User: The target is Maintenance system killer protein, and the binder is a nanobody lying across a largely greasy surface, where aromatic and aliphatic side chains surround a polar loop. Both are numbered sequentially along the chains given here.
Target sequence: MQRTAYHINEVLKLLDKAKDDGATVNMKAWTQDGQTIDYTGWLVRGGSWRGGFHRLVNPANGEVRTVPDIFIFNFLGKPVYL
Starting nanobody: QVQLQESGGGLVQAGGSLRLSCKASGITLSTYVTTWYRQAPGKERELVALIFTGGKTRTVDSVKGRFTISRDNVQNTVYLEMNNLKPEDTAVYYCNALNTDTDEQYWGQGTQVTVSS

Computed backbone of the complex, before any changes:
């Protein structure tokens, strides 16, 4: 059975695992003004399980971005639904 | 002083409609992502819909086609237009404003929506 999409809750579990494992992510998310950013290759620094966001770090330059969980629309090349 | 004030909730029969309002003071909502959440008794708070600063919207599948989020920048108000209401839509509805550049986040106190069969 081929996977066609991820539910956001599945994505959040996988992000927590990536943080624990020190693994990079493969995902895309919107910015607050509706532009898109490809976070593939970034690390998960942490998250606020009450705030509904994760902080990602670009290992190439140390840039940190706050990514609200509900902004994530693509994970492992598949759509994310809410 | 930042305040988000929800209004427009109430009791409505199944199949009916309501429009919720989230009026802000102390901030300009067009610079925040505004989100509607809801929480039914004994359940976790869940996302309903959000509107980005540029006006793009995102709505959860369970209410897609029935609920519409919008913003009026002159009134500094975000709306949730709810149509074809069902008993499972019964919850307290909360407005949230988020700015990811400043990490500011604000919540309203909520408005009760009750849908009777």
């Amino acid at each position: 059975m081929q996977r066609t999409a991820y539910h956001i809750n599945e994505v959040l579990k996988l992000l927590d695992k990536a943080k624990d494992d020190g693994a990079t992510v493969n995902m895309k998310a919107w910015t607050q003004d509706g532009q898109t950013i490809d976070y593939t290759g970034w690390l998960v620094r942490g998250g606020s399980w009450r705030g509904g966001f994760h902080r990602l770090v670009n290992p190439a330059n140390g840039e940190v971005r706050t990514v609200p969980d509900i902004f994530i629309f693509n994970f492992l090349g598949k759509p994310v639904y809410l | 002083q930042v305040q988000l004030q929800e209004s427009g909730g109430g009791l409505v029969q199944a199949g009916g409609s309501l429009r919720l309002s989230c009026k802000a003071s102390g901030i300009t909502l067009s610079t925040y992502v505004t989100t509607w959440y809801r929480q039914a008794p004994g359940k976790e708070r869940e996302l309903v819909a959000l509107i980005f600063t540029g006006g793009k919207t995102r709505t959860v599948d369970s209410v897609k086609g029935r609920f519409t989020i919008s913003r009026d920048n002159v009134q500094n108000t975000v709306y949730l237009e709810m149509n074809n209401l069902k008993p499972e839509d019964t919850a307290v509805y909360y407005c949230n404003a988020l700015n990811t550049d400043t990490d500011e986040q604000y919540w309203g106190q909520g408005t009760q929506v009750t849908v009777s069969s």
Which parts of the target does this parent cover?

Model: In the modelled complex, the target's W30, P68, I70, F71 and L82 supply most of the greasy contact, and its Q32 is the polar centre. From the binder, V33 in CDR1 packs on Q32 and F71, L50 in CDR2 on I70, and L98 in CDR3 on P68. T53, T100 and D101 all hydrogen-bond to Q32. Everything said here about structure and binding is a likely but unverified prediction from a structural model, not a measurement.

User: F52, in CDR2, packs on the target's W30, Q32 and F71. How would binding to the target shift if the binder took on F52I?

Model: It would probably weaken. The model gives I52 no reliable placement, so there are no new contacts to read. Isoleucine is still hydrophobic, so lost greasiness is an unlikely cause; its different shape may simply fill the space less well. The parent keeps F52.

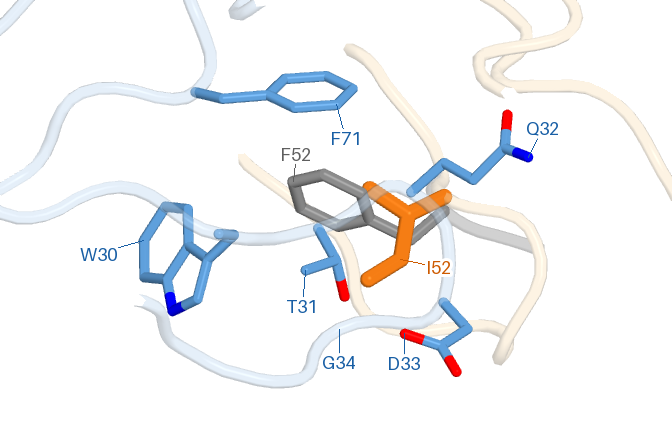
F52I, with the old side chain in gray, the new one in orange and the target's W30, T31, Q32, D33, G34 and F71 in blue, the variant being laid onto the earlier design's pose. Dashes in these pictures mark polar contacts in a single prediction; only those that persist from model to model count as bonds in the text.

User: V33, in CDR1, sits against the target's Q32 and F71. What happens to binding of the target when the binder carries V33D?

Model: Binding probably deteriorates. D33 has no dependable position in the model. A likely reason is that aspartate puts a negative charge where a small greasy side chain had been resting against the ring of F71. V33 stays.

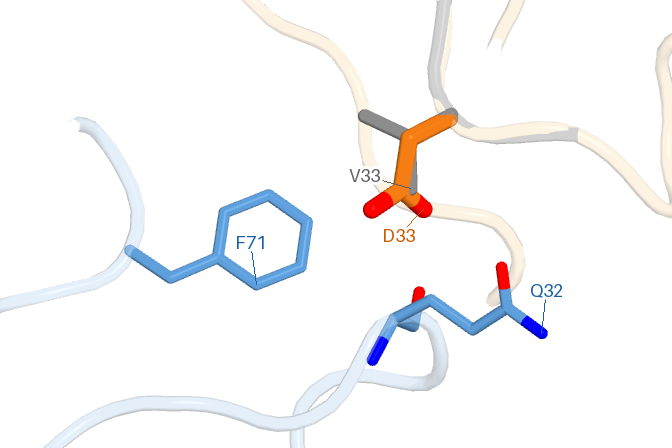
V33D beside the target's Q32 and F71, with the variant laid onto the earlier design's pose.

User: R58, in CDR2, uses its side chain to hydrogen-bond to the target's backbone at I70, I72 and V80, and it packs on L82. With respect to the target, is the R58E variant predicted to be an improvement on the parent?

Model: No, roughly equal. E58 gives up all of those contacts and packs on the target's W30 instead. Elsewhere, F52 picks up T31 and D33, and K56 picks up G34. These gains may offset the lost hydrogen bonds, though the contacts can't prove it. The substitution is not carried forward.

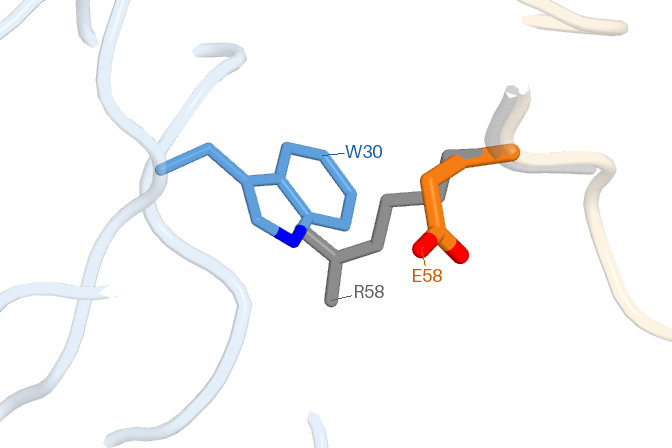
R58E near the target's W30, with the old binder laid onto the new pose.

User: Now take V33T and R58E together. V33 still packs on the target's Q32 and F71, and R58 still holds the backbone of I70, I72 and V80 and packs on L82. Might this variant be expected to bind the target more poorly?

Model: Yes, poorer binding is expected. Neither new side chain is placed with confidence. R58E alone comes out about level, so suspicion falls on V33T or on the combination, but V33T is not tested alone. Threonine is close to valine in size but more polar, which may suit the F71 side of this pocket less well. The parent is unchanged.

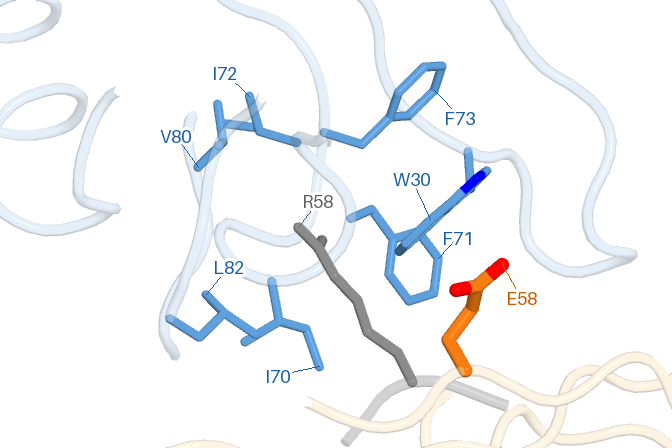
R58E from the V33T and R58E variant, with the target's W30, I70, F71, I72, F73, V80 and L82.

User: G54, in CDR2, has only slight contact with the target's D33. What's G54K likely to do to binding?

Model: Likely enhance it. K54 packs on D33 and forms a salt bridge with it. The probable reason is plain charge pairing: a positive side chain now meets a negative one where glycine had no side chain to offer. G54K is carried forward, so the parent now has K54.

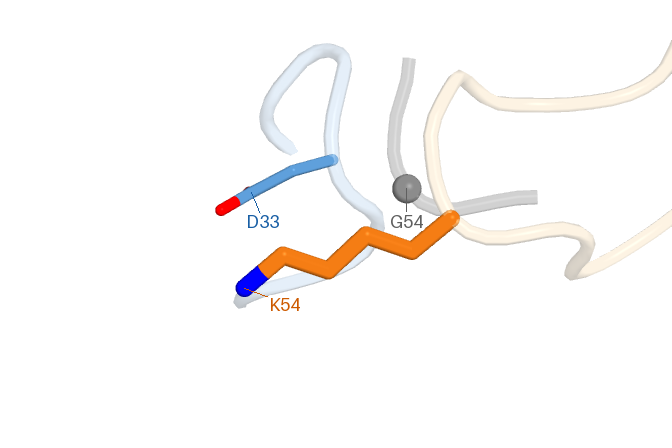
G54K reaching the target's D33.

User: N99, in CDR3, makes only marginal contact with the target's Q32. How would binding shift if the binder took on N99L?

Model: It would likely weaken, and by a large margin. L99 has no trustworthy placement. Leucine swaps a polar side chain for a greasy one next to a polar glutamine, which may be a poor match. N99 remains in the parent.

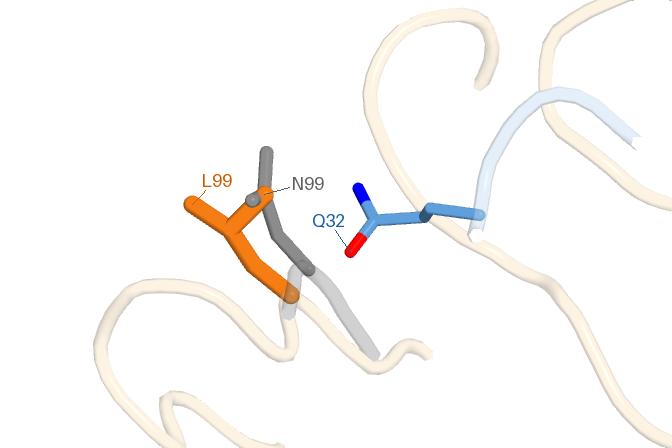
N99L near the target's Q32.

User: T100, also in CDR3, makes a hydrogen bond to the target's Q32 through its own backbone and another besides, and it packs on P68 and F71. What happens to binding when the binder carries T100V?

Model: Binding probably improves. V100 keeps the backbone hydrogen bond and the packing on P68 and F71, and loses only the additional bond to Q32. F52 also gains contact with T31 and G34. Valine is the greasier side chain, which likely suits P68 and F71. T100V joins the parent.

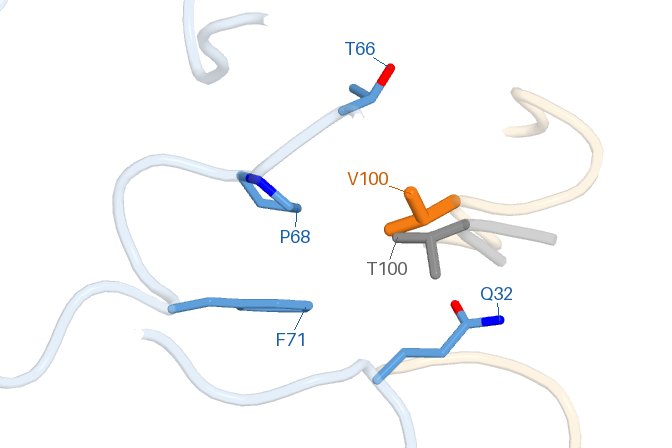
T100V against the target's Q32, T66, P68 and F71.

User: D101, its neighbour in CDR3, hydrogen-bonds to the target's Q32. Is the D101L variant predicted to be an improvement on the parent?

Model: No, roughly equal. L101 loses the hydrogen bond and only grazes Q32. That suggests this bond adds little to predicted binding, perhaps because other binder residues already hold Q32. D101 stays.

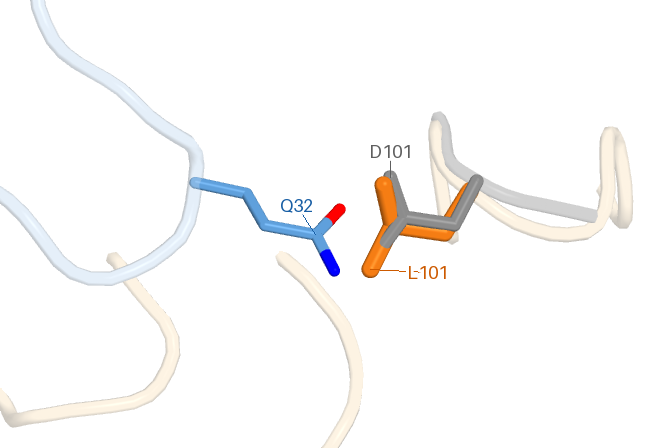
D101L beside the target's Q32.

User: V100 now holds Q32 through its backbone and packs on the target's P68 and F71. Might the V100N variant be expected to bind the target more poorly?

Model: No; binding should be similar. N100 keeps the backbone hydrogen bond and the packing on P68. It loses F71, but its side chain hydrogen-bonds to the backbone of T66. The likely reading is an even trade of greasy contact for polar contact. V100 stays in the parent.

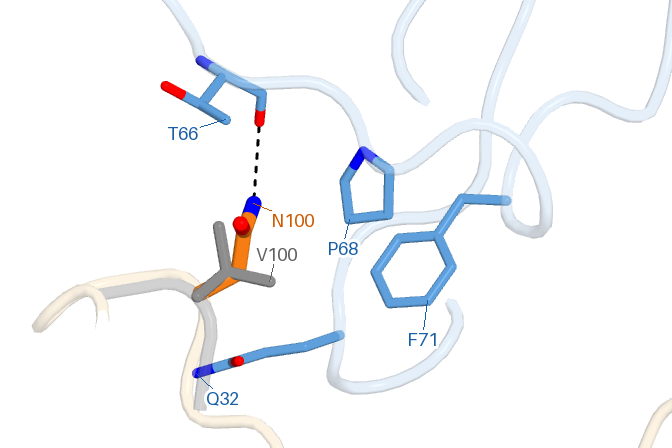
V100N with the target's Q32, T66, P68 and F71.

User: Back to N99, which makes little contact with Q32. What's N99D likely to do to binding?

Model: Likely nothing. D99 does form a hydrogen bond to Q32, yet no gain is predicted. As with D101, one more bond to this glutamine seems to count for little. N99 is kept.

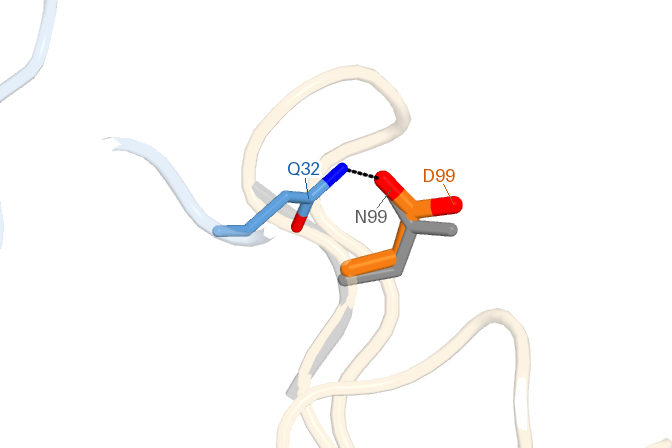
N99D and the target's Q32.

User: How would binding to the target shift if the binder took on V100F, at the position that packs on P68 and F71 and holds Q32 through its backbone?

Model: It would probably weaken greatly. F100 has no confident position. Phenylalanine is much larger than the threonine, valine or asparagine modelled here, so the likely problem is room rather than greasiness. V100 stays.

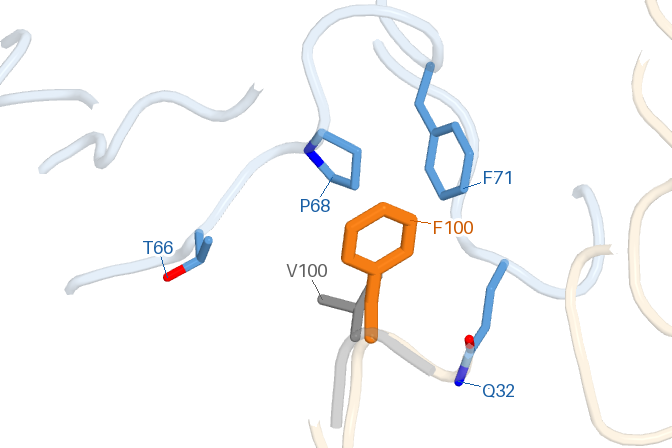
V100F with the target's Q32, T66, P68 and F71.

User: What happens to binding when the binder carries N99K, again at the spot that only skims Q32?

Model: Binding probably deteriorates. K99 skims Q32 just as N99 does, so the contacts don't explain the loss. The parent keeps N99.

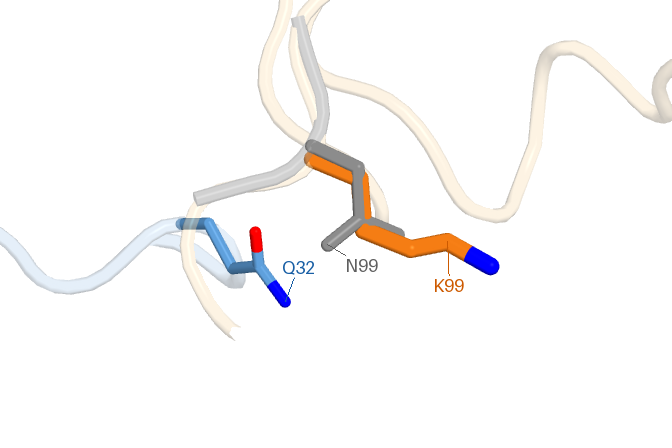
N99K near the target's Q32.

User: Consider K56A and R58N together, both in CDR2. K56 packs on the target's W30 and G34. R58 packs on F73 and L82 and hydrogen-bonds through its side chain to the backbone of I70, I72 and V80. Is this variant predicted to be an improvement?

Model: No, a large step backward. Neither A56 nor N58 is confidently placed. Both substitutions shorten a long side chain, so lost reach is a plausible cause, but the pair can't show which one matters more. Neither is carried forward.

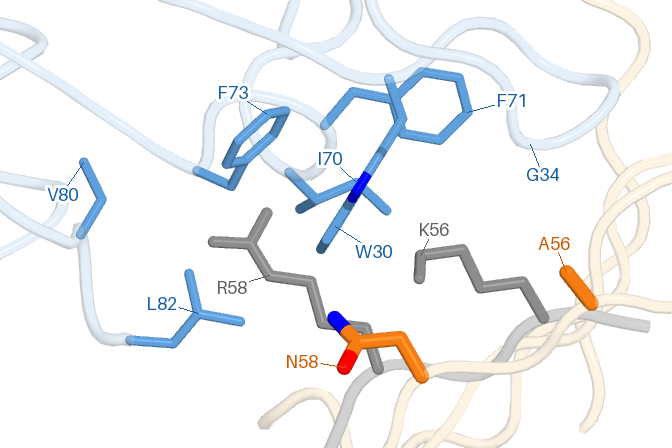
K56A and R58N, with the target's W30, G34, I70, F71, F73, V80 and L82.

User: Next, F52L and L98M together. F52 packs on the target's W30, T31, Q32, G34 and F71, and L98 in CDR3 packs on P68. Might this variant be expected to bind more poorly?

Model: No; it should bind better. L52 keeps W30, Q32 and F71 but drops T31 and G34. M98 packs on F71 rather than P68, and L50 loses its contact with F71. The contact list doesn't get richer, so it doesn't explain the gain, and the credit can't be divided between the two. Both substitutions enter the parent.

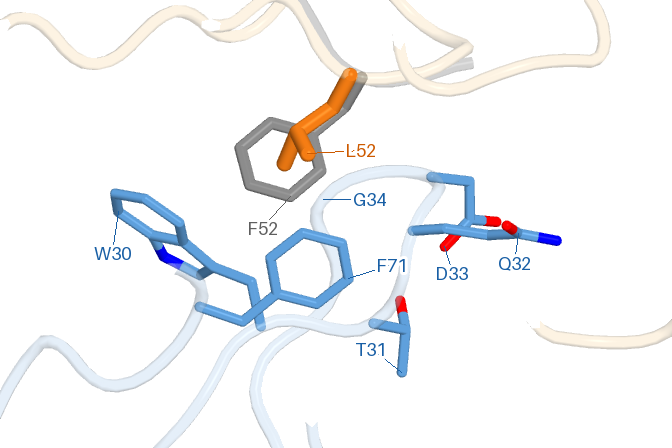
F52L from the F52L and L98M variant, with the target's W30, T31, Q32, D33, G34 and F71.

User: L50 packs on the target's I70, and K56 on W30 and G34. What are L50K and K56Y, made together, likely to do to binding?

Model: Likely diminish it, and strongly. Neither new side chain has a reliable position. Lysine would put a charge against greasy I70, which may be part of the trouble, but K56Y is not tested separately. The parent keeps L50 and K56.

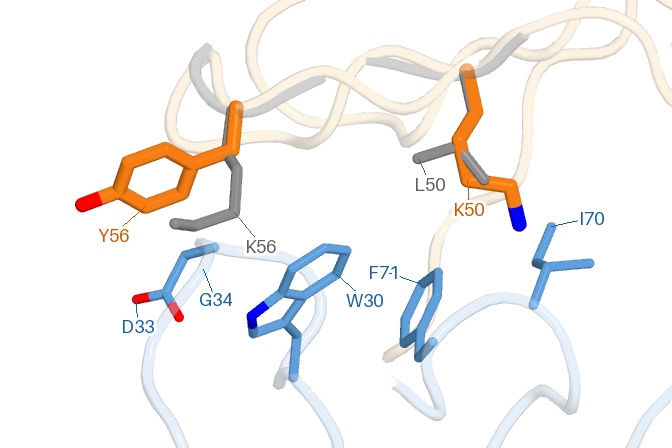
L50K and K56Y, laid onto the earlier design's pose, with the target's W30, D33, G34, I70 and F71.

User: L52 now packs on the target's W30, Q32 and F71. How would binding shift if the binder took on L52Y?

Model: It would likely weaken a great deal. Y52 actually keeps those contacts and adds T31, and L50 gains F71. Meanwhile R58 loses W30 and V100 loses its packing on Q32. More contact at one position clearly doesn't guarantee better predicted binding; tyrosine's polar hydroxyl may sit badly among greasy neighbours. L52 stays.

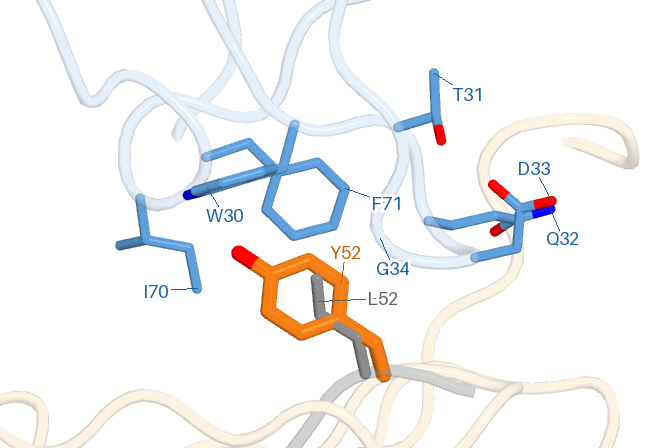
L52Y with the target's W30, T31, Q32, D33, G34, I70 and F71.

User: R58 packs on the target's W30, F73 and L82, and its side chain hydrogen-bonds to the backbone of I70, I72 and V80. What happens to binding when the binder carries R58V?

Model: Binding probably deteriorates. V58 keeps only W30, while V100 gains T66. Valine can't make side-chain hydrogen bonds, and their loss is the likely cost here, though R58E gives up the same bonds in an earlier parent and comes out level. R58 is kept.

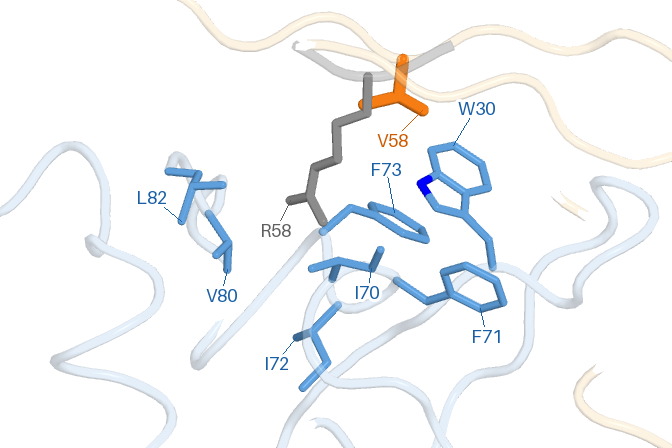
R58V with the target's W30, I70, F71, I72, F73, V80 and L82.

User: T35, in CDR1, has only a glancing contact with the target's I70. Is the T35A variant predicted to be an improvement on the parent?

Model: Yes, an improvement. A35 makes no steady contact with the target, L47 loses L82, and V100 loses its packing on Q32. The contacts therefore don't explain the gain. T35A is carried forward.

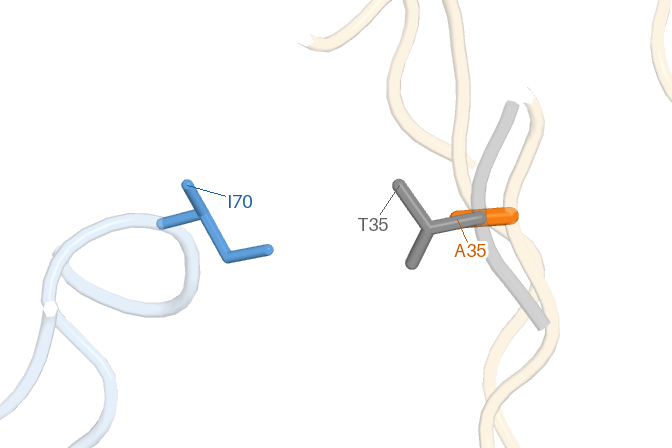
T35A near the target's I70.

User: R58 still packs on the target's W30 and L82 and hydrogen-bonds to the backbone of I70, I72 and V80. Might the R58K variant be expected to bind more poorly?

Model: Yes, much poorer binding is expected. K58 keeps W30 but loses L82 and all three backbone partners, while V100 gains T66. Lysine keeps the positive charge, so charge alone seems not to be enough; arginine's larger hydrogen-bonding group is probably what counts. R58 stays.

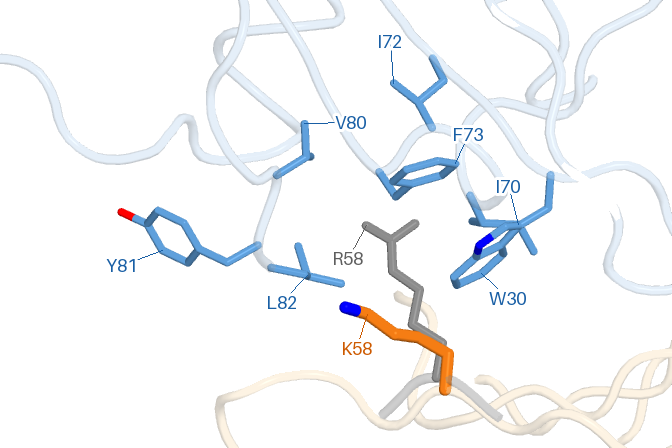
R58K with the target's W30, I70, I72, F73, V80, Y81 and L82.

User: Which design leads overall, and what does this target want from a binder?

Model: The overall best is the parent carrying G54K, T100V, F52L, L98M and T35A. It is predicted to bind far better than the starting nanobody, with moderate confidence in the modelled interface.
Best design: QVQLQESGGGLVQAGGSLRLSCKASGITLSTYVTAWYRQAPGKERELVALILTKGKTRTVDSVKGRFTISRDNVQNTVYLEMNNLKPEDTAVYYCNAMNVDTDEQYWGQGTQVTVSS

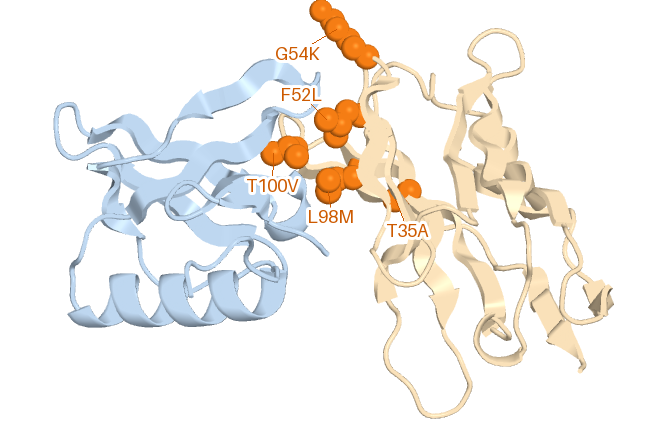
The whole final complex, with the target in pale blue, the binder in pale orange and the side chains that differ from the start as orange spheres.

The predictions favor greasy side chains of the right size over the target's W30, I70, F71 and P68. Position 52 accepts phenylalanine, or leucine alongside M98, but not isoleucine or tyrosine. Position 33 favors valine, with aspartate disfavored and threonine doubtful, since it is tried only with R58E. Leucine at 50 suits I70; lysine there fails, but only in company with K56Y. Position 100 favors valine, tolerates asparagine and has no room for phenylalanine.

At the polar edge, a positive side chain at 54 is favored to pair with the target's D33. R58 is best kept for its hold on the backbone of I70, I72 and V80: valine and lysine both lose ground, and glutamate comes out level only in the starting design. K56 is also safer left alone, though its replacements are tested only in pairs.

Around Q32, extra hydrogen bonds bring little. Position 99 favors asparagine or aspartate over lysine and especially leucine, and position 101 tolerates leucine. Alanine at 35 is favored for reasons the contacts don't reveal, a reminder that counting contacts alone is a poor guide to predicted binding.